The binder covers a surface of an IclR family transcriptional regulator made mostly of loops, with a few strand segments among them. Glycines leave stretches of backbone exposed there, next to aromatic side chains, a run of valines and some charged residues.

Target sequence: MSSIKRAIQVLDLLARKGGLGVRAVAQQLALPVGSVHRLLIDLADEGVVERNAEGGWQLSYRLLAITDLQLDGVAFPRLARPFCESIAEKTRETVNVNVLSGEGCVCIDKVRGNEGMQLDWRIGSRGPLYCGGSAKAILAFLGEADQQRVLEQPMTTFTRYTITDPTELRAELARIRKRGYSIDNQEVVVGVFCVGVPIVDRLGRPVGAMSISGPAPKAPGAAIQPQVDLLNEAASTVSKRLGYGGQWPPQQAGERALATSTT

The binder is a nanobody (VHH), which starts as: QVQLVESGGGVVQPGRSLRLSCAASGFTVSSAYMGWYRQAPGKQRELVASILSRSSNTYYADSVKGRFTISRDNSKNTMYLQMNSLKPEDTAVYYCAKLSFSITEFWTLVWGQGTQVTVSS

Predicted complex (target, then binder):
Amino acid sequence: MSSIKRAIQVLDLLARKGGLGVRAVAQQLALPVGSVHRLLIDLADEGVVERNAEGGWQLSYRLLAITDLQLDGVAFPRLARPFCESIAEKTRETVNVNVLSGEGCVCIDKVRGNEGMQLDWRIGSRGPLYCGGSAKAILAFLGEADQQRVLEQPMTTFTRYTITDPTELRAELARIRKRGYSIDNQEVVVGVFCVGVPIVDRLGRPVGAMSISGPAPKAPGAAIQPQVDLLNEAASTVSKRLGYGGQWPPQQAGERALATSTT
Amino acid sequence: QVQLVESGGGVVQPGRSLRLSCAASGFTVSSAYMGWYRQAPGKQRELVASILSRSSNTYYADSVKGRFTISRDNSKNTMYLQMNSLKPEDTAVYYCAKLSFSITEFWTLVWGQGTQVTVSS
């Protein structure tokens, strides 16, 4: 494992549990204490971690400044926020905004309605493109080459509803393109249902998605059309503000949109 | 580090009961989506039961519904699977799992080492 991968593991751990000593970090990551100490010192020299008053290690506020600059450069989440608030109020459910990031998607905003489920998903949660309402809404509208790259990745079966057969997943993506929205019916978490729609840029390339998540319906055929209509109105308006002038729902993209992994 | 340790497996006759335990460390069981999976010889691992984070909402596979009960005890940081009316087709290695999030990897399942359940006469 590279020293960069180890450093990122340290940052991830401290994001979940701040105030840890070197030995606790080493124990939780199964790394030598000396190696962890050197990583923490190096990260501190770069200003990304610090010691608290008790001497434990935690993330610094420097990372907040970096993320704030990043958010200033990503226009659609800020454009989407008023729609998220309106949809959450009308539906009383949780509304999520995800951005396409590398080979996955990242939750960048979440607005919980009065009756919205309290789920584990947090801002910053990173997920694969083959599974989940926002993820499949992005994947369905990516170009064929990009879809093939995702389908060639190892796919985790989270529930008995997770689609991991590439042929079956392609058929699902085709259905999503035809109807204009994705459905995640318990594919990641049993008991959770999600509806998603893409957000596209001026060239019609998916840059993210908006979704509504909540409890899985108890009765088959429960009406989701009001939620779909709210999402499509918001997503088409946001996409128009990004410069998109095409039809809604958009056509599948012809250009590569995925960032390649670095090694 | 997140660790999950299963216990309570064994060999039992059809119709009998077992209770599996999953002792957790590195996180609080009440705050996580967790589940029980099983893997019979030559078969893929399948979800048997699950429980939502911060909730009592549960799910059961059709093959075990009415016979198995998932629960957790927050004071012991332990998840349980009560298995009643066991059948030979329940024979498998049973694993507990937790949905985990990371900034370096996609969200994924973290697994225990498993415990063998064998139902035979």

Residues are numbered sequentially along each chain, not by an antibody scheme. All structures and binding effects here are computed estimates that experiments would have to confirm. Each step is compared with the baseline, the best design so far.

## Step 1: F106G

What happens when F106G removes an aromatic side chain from the binder's CDR3? Predicted affinity falls. The phenylalanine lies against target G104, R126, G127 and P128, while the glycine variant cannot be placed reliably on the target. A flat ring probably suits this glycine-rich surface, and F106 stays.

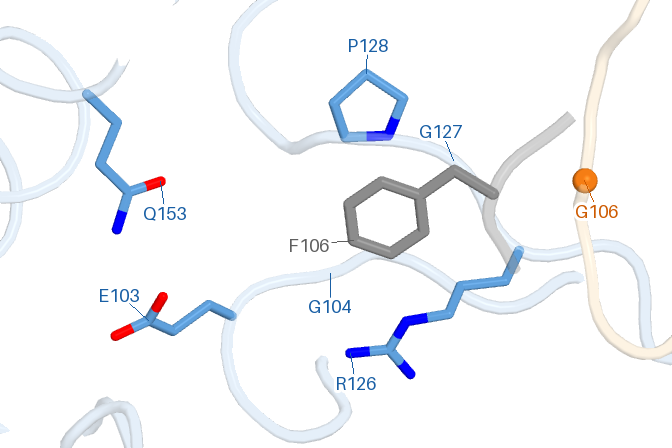
F106G is shown near target G104, R126, G127 and P128, with the old side chain gray, the new one orange and target residues blue. Here and below, any dashes link polar atoms that lie close in one sampled model; the description keeps to bonds found in a majority of the models.

## Step 2: W107F

How does W107F, at the next CDR3 position, fare? Predicted affinity rises sharply. Phenylalanine keeps the backbone-to-backbone hydrogen bond with target R126 and the packing against G127, P128, C131, F158 and V188. It gives up tryptophan's second hydrogen bond to R126 and, in this model, the packing on target W121 and R126.

Meanwhile, binder S102 gains a backbone hydrogen bond with target R126, and binder I103 meets target G124. The smaller ring may let the loop settle along the target strand. W107F enters the baseline.

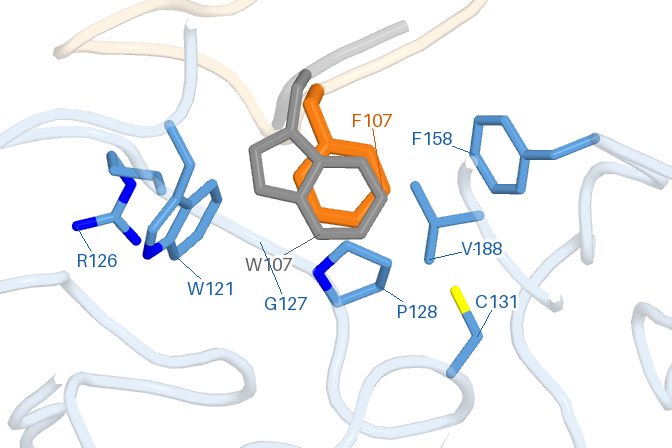
W107F is shown among target W121, R126, P128, C131, F158 and V188.

## Step 3: F106G with F107

What does F106G do now that its neighbour is phenylalanine? It is predicted to be strongly deleterious. The ring that covered target G104 and R126 through P128 is gone, and again no dependable binding geometry emerges. Binder F107 apparently cannot compensate, so the baseline holds.

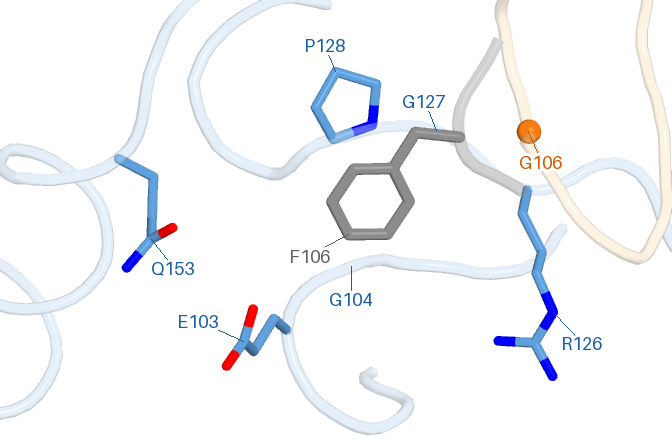
F106G appears beside target G104, R126, G127 and P128.

## Step 4: T104I and L109V

What follows from pairing T104I with L109V in CDR3? Predicted affinity falls steeply, and neither swap is kept. Binder residue 104 touches target I8 before and after, and residue 109 still meets target F158. These contacts do not explain the loss. The shorter valine might fit less snugly, but the two effects cannot be separated.

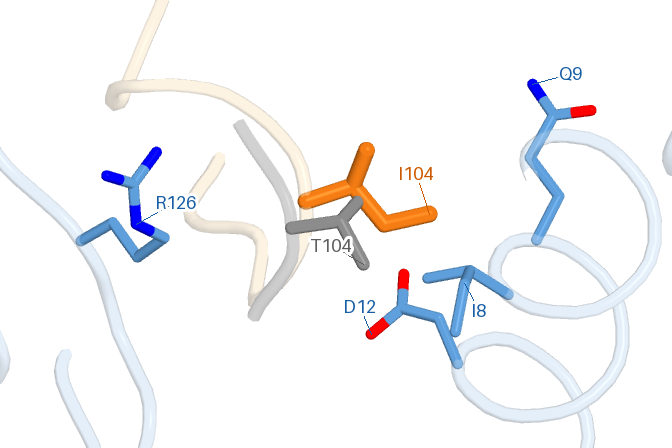
T104I is shown with target I8, Q9, D12 and R126.

## Step 5: L52F

How does CDR2 respond to a larger side chain in L52F? The swap is predicted to be deleterious. Leucine only grazes target M117, V189, V190 and V192, whereas phenylalanine presses against M117, V189, G191 and V192. Closer contact brings no reward here, perhaps because the rigid ring is awkward to accommodate. L52 remains.

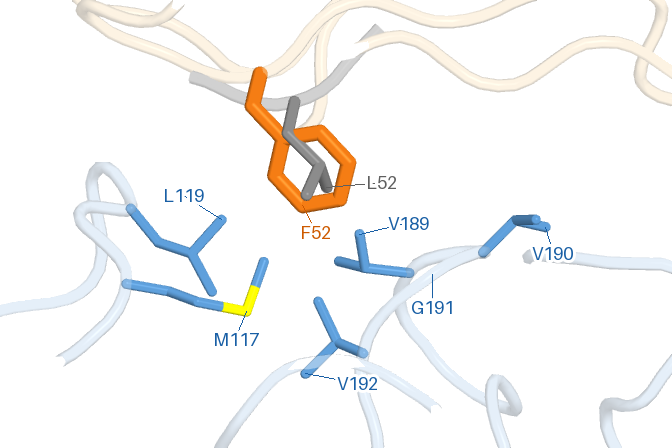
L52F is drawn beside target M117, L119 and V189 through V192.

## Step 6: R54I

What if R54I replaces a charged CDR2 residue with a hydrophobic one? Predicted affinity falls. Arginine rests on target Q118 and forms a salt bridge with D120, although it also sits near the positive R122. Isoleucine makes no lasting contact with the target, which suggests that this position needs a longer reach. The baseline keeps R54.

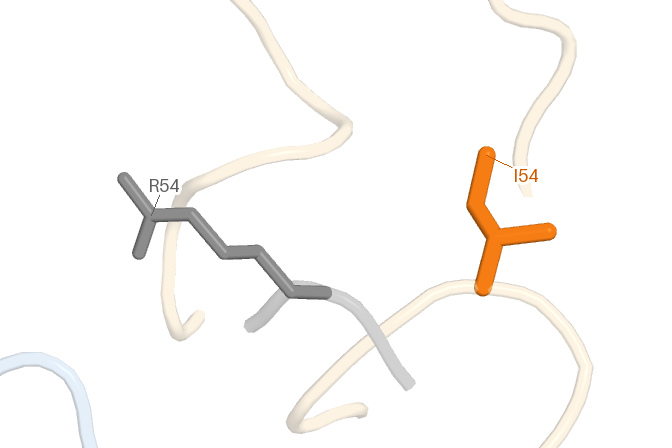
R54I is shown with the old binder laid onto the new pose and no target residue close enough to draw.

## Step 7: S53D and F107E

What comes of two acidic swaps, S53D in CDR2 and F107E in CDR3? Together they are predicted to be severely damaging, and the modelled placement becomes uncertain. In the baseline, binder S53 brushes target Q118, L119 and D120, so aspartate could be repelled by D120. Glutamate would bring a charge to the largely nonpolar site around target P128, F158 and V188. Either could be responsible, and both are dropped.

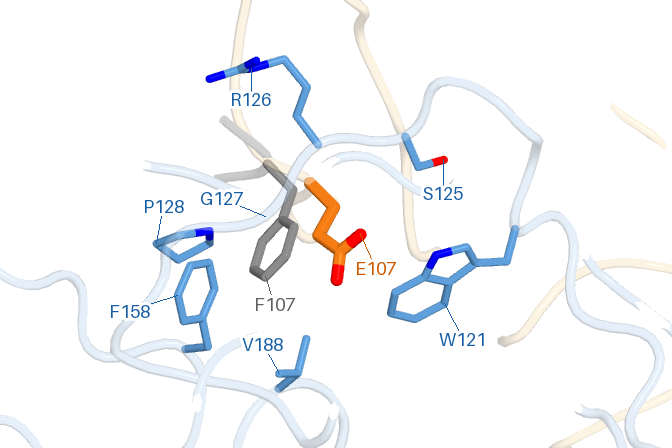
F107E is shown among target W121, R126, P128, F158 and V188.

## Step 8: F106T

How does the small, branched side chain of F106T fare in CDR3? Predicted affinity falls a long way. Threonine still touches target G127 and P128 but loses G104 and R126. Covering only part of this patch seems insufficient, and phenylalanine is retained.

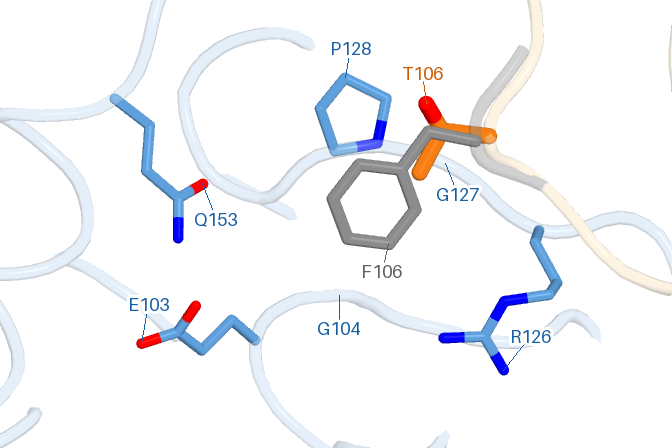
F106T appears with target G104, R126, G127 and P128.

## Step 9: L109G

What is the effect of L109G, near the end of CDR3? It is predicted to be highly damaging. Leucine leans on target F158, and with glycine the complex has no trustworthy arrangement. Lost hydrophobic packing and a more flexible backbone could both contribute. L109 stays.

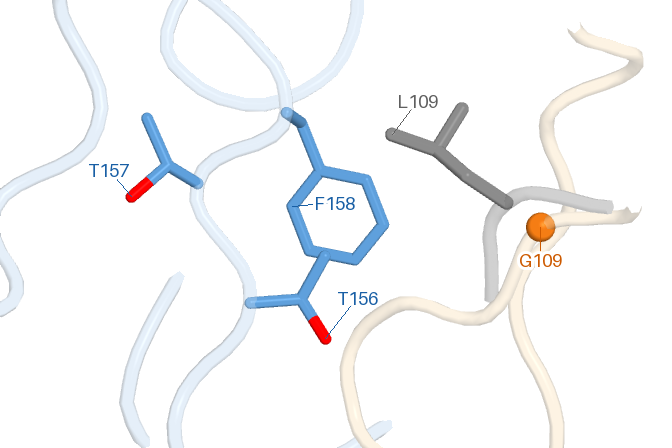
L109G is shown near target T156, T157 and F158, with the variant laid onto the earlier design's pose.

## Step 10: L52V

What happens when L52V shortens this CDR2 side chain? There is a large fall in predicted affinity, so the swap is set aside. Valine sits against target V189 alone, whereas leucine lightly spans M117, V189, V190 and V192. That breadth may matter more than one firm contact. Binder R54 also moves away from the like charge of target R122, but any relief is outweighed.

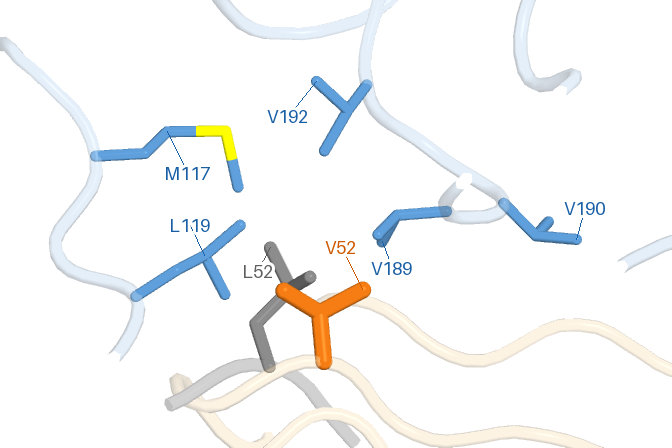
L52V is drawn with target M117, L119, V189, V190 and V192.

## Step 11: F107L

How does trading an aromatic CDR3 residue for an aliphatic one, F107L, turn out? The prediction is strongly deleterious. Phenylalanine fits among target G127, P128, C131, F158 and V188, while the leucine variant has no well-defined position on the target. Hydrophobicity alone appears not to be enough, and the ring's size and flatness probably count. F107 is kept.

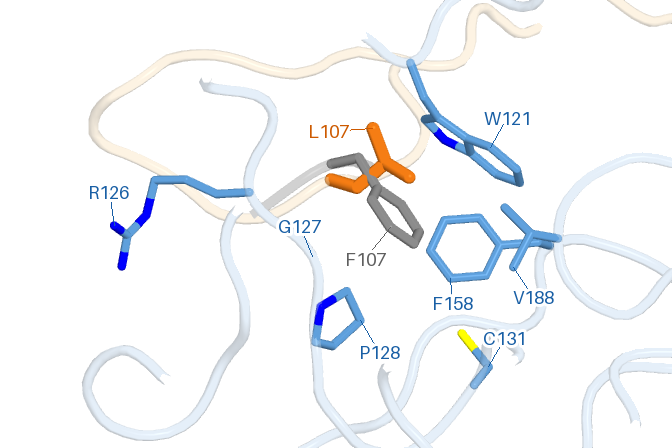
F107L is shown among target W121, P128, C131, F158 and V188.

## Step 12: I103Q

What does the polar swap I103Q do in CDR3? Predicted affinity rises, and Q103 joins the baseline. Both side chains lie against target G124, so the local contact offers no clear explanation. Glutamine may be more comfortable beside exposed backbone and water. Binder R54 is also no longer close to target R122, which could ease repulsion.

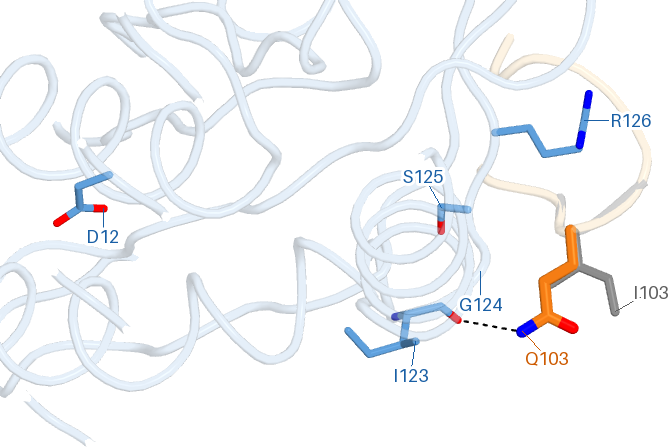
I103Q appears near target D12 and I123 through R126.

## Step 13: L52I

What if L52I moves the branch point of this CDR2 side chain without changing its size? The swap is predicted to be deleterious. Isoleucine skims target V189, V190 and G191 but no longer reaches M117 or V192. Leucine stays, and its predicted lead over larger, smaller and equally sized replacements points to a preference for its shape.

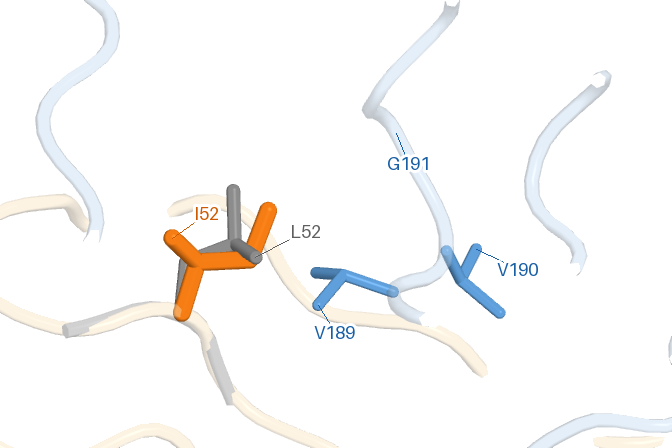
L52I is shown near target V189, V190 and G191, with the old binder laid onto the new pose.

## Step 14: R54Y and T104V

How do R54Y in CDR2 and T104V in CDR3 perform together? The pair is predicted to be beneficial, and both are carried forward. In the baseline, binder R54 contacts only target Q118, with no salt bridge, and tyrosine preserves that contact. Binder residue 104 just grazes target R126 either way. Tyrosine may supply reach without a positive charge, but the contacts are unchanged and neither swap can be credited alone.

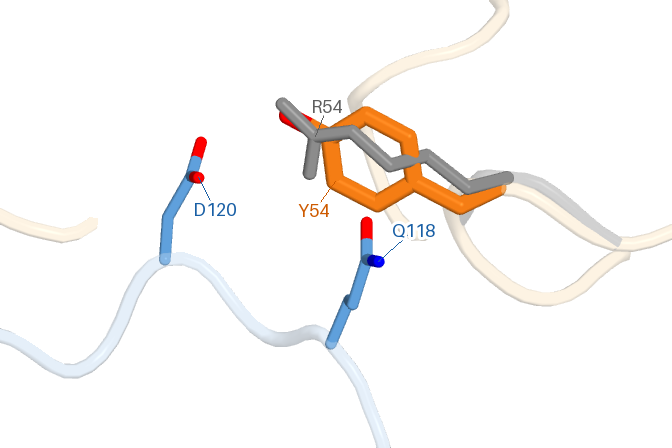
R54Y is shown beside target Q118 and D120, with the old binder laid onto the new pose.

## Step 15: Y33G

What results when Y33G takes a ring out of CDR1? Predicted affinity falls markedly. Tyrosine rests against target V189, whereas glycine holds no stable contact. Binder L52 picks up target G191, but this apparently does not replace the ring's cover of a nonpolar side chain. Y33 remains.

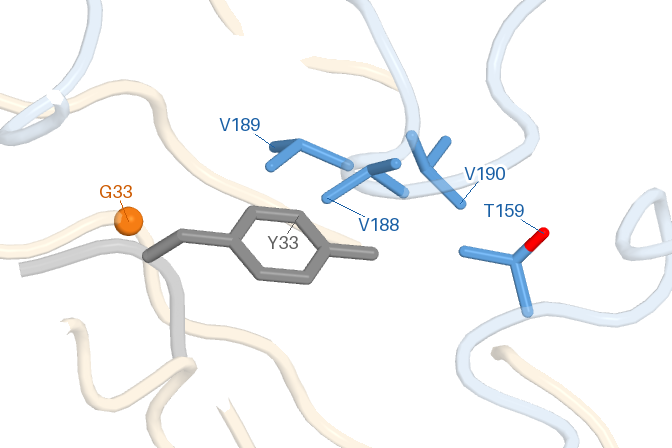
Y33G is drawn with target T159, V188, V189 and V190.

## Step 16: Y33N and F106R

What about combining Y33N in CDR1 with F106R in CDR3? The combination is predicted to be very damaging and yields no reliable model of the complex. It removes the rings that meet target V189 and the patch around G127, and the new arginine could also repel target R126. Their separate shares are unknown, although both positions are sensitive in single swaps. The baseline stands.

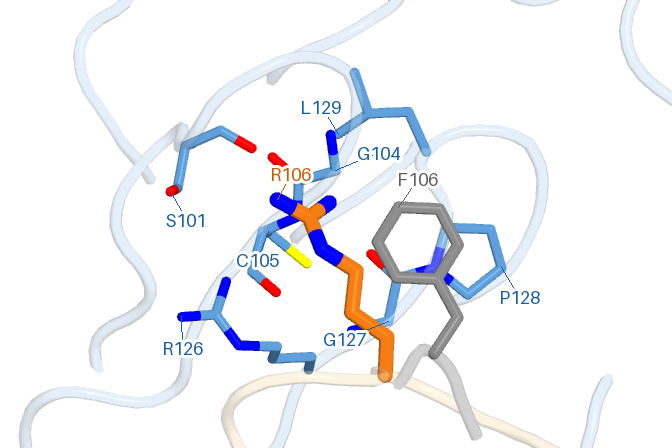
F106R is shown near target G104, R126, G127 and P128, with the variant laid onto the earlier design's pose.

## Step 17: E105K

What does reversing a CDR3 charge with E105K do? It is predicted to be neutral. Glutamate and lysine each make only glancing contact with target R126, probably too little for the sign of the charge to matter. The baseline keeps E105.

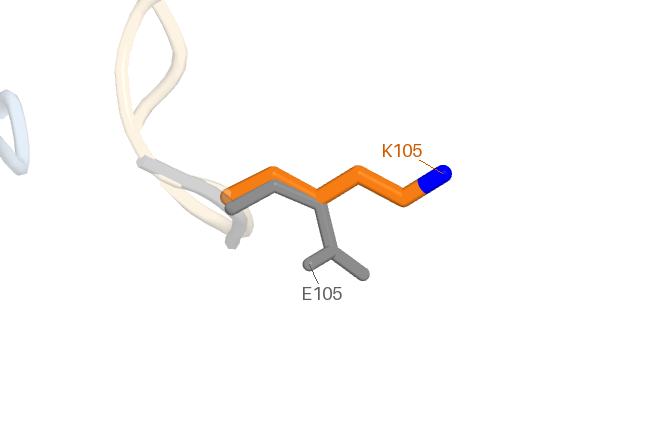
E105K is shown with no target residue close enough to draw.

## The resulting design

The best design carries W107F, I103Q, R54Y and T104V. Its predicted affinity is far above that of the start, and its interface is modelled with confidence.

Final sequence: QVQLVESGGGVVQPGRSLRLSCAASGFTVSSAYMGWYRQAPGKQRELVASILSYSSNTYYADSVKGRFTISRDNSKNTMYLQMNSLKPEDTAVYYCAKLSFSQVEFFTLVWGQGTQVTVSS

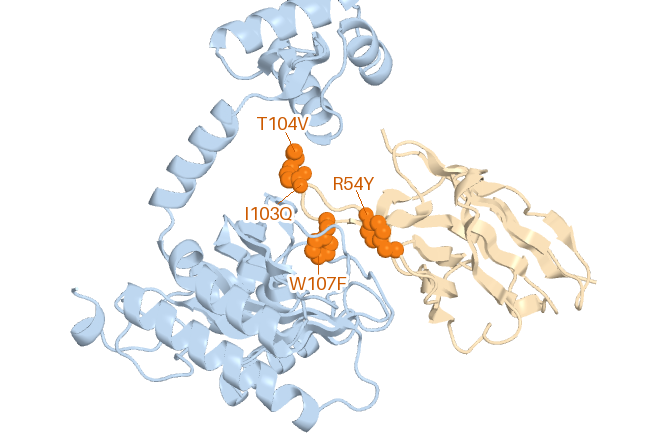
The whole final complex is shown with the target pale blue, the binder pale orange and the side chains that differ from the start as orange spheres.

## What this target wants

The predictions favor a CDR3 that pairs its backbone with target R126, through binder S102 and F107, and presents two phenylalanines. Binder F106 covers target G104 and R126 through P128. Binder F107 fills the site lined by target W121, P128, C131, F158 and V188, where it is preferred to tryptophan or leucine.

Around this core, they favor binder L109 against target F158, binder Y33 against target V189, and leucine at binder position 52. Glutamine is preferred to isoleucine at binder position 103, while Y54 and V104 are supported only as a pair. The final model also has contacts that no swap tests: binder F101 with target D120 and W121, binder Y59 with target V190, and a hydrogen bond from framework Y37 to the backbone of target F158.

The predictions argue against shrinking the binder's hydrophobic anchors or making them polar, reshaping L52, or placing a short branched residue such as isoleucine at position 54. Binder position 105 appears to accept either charge.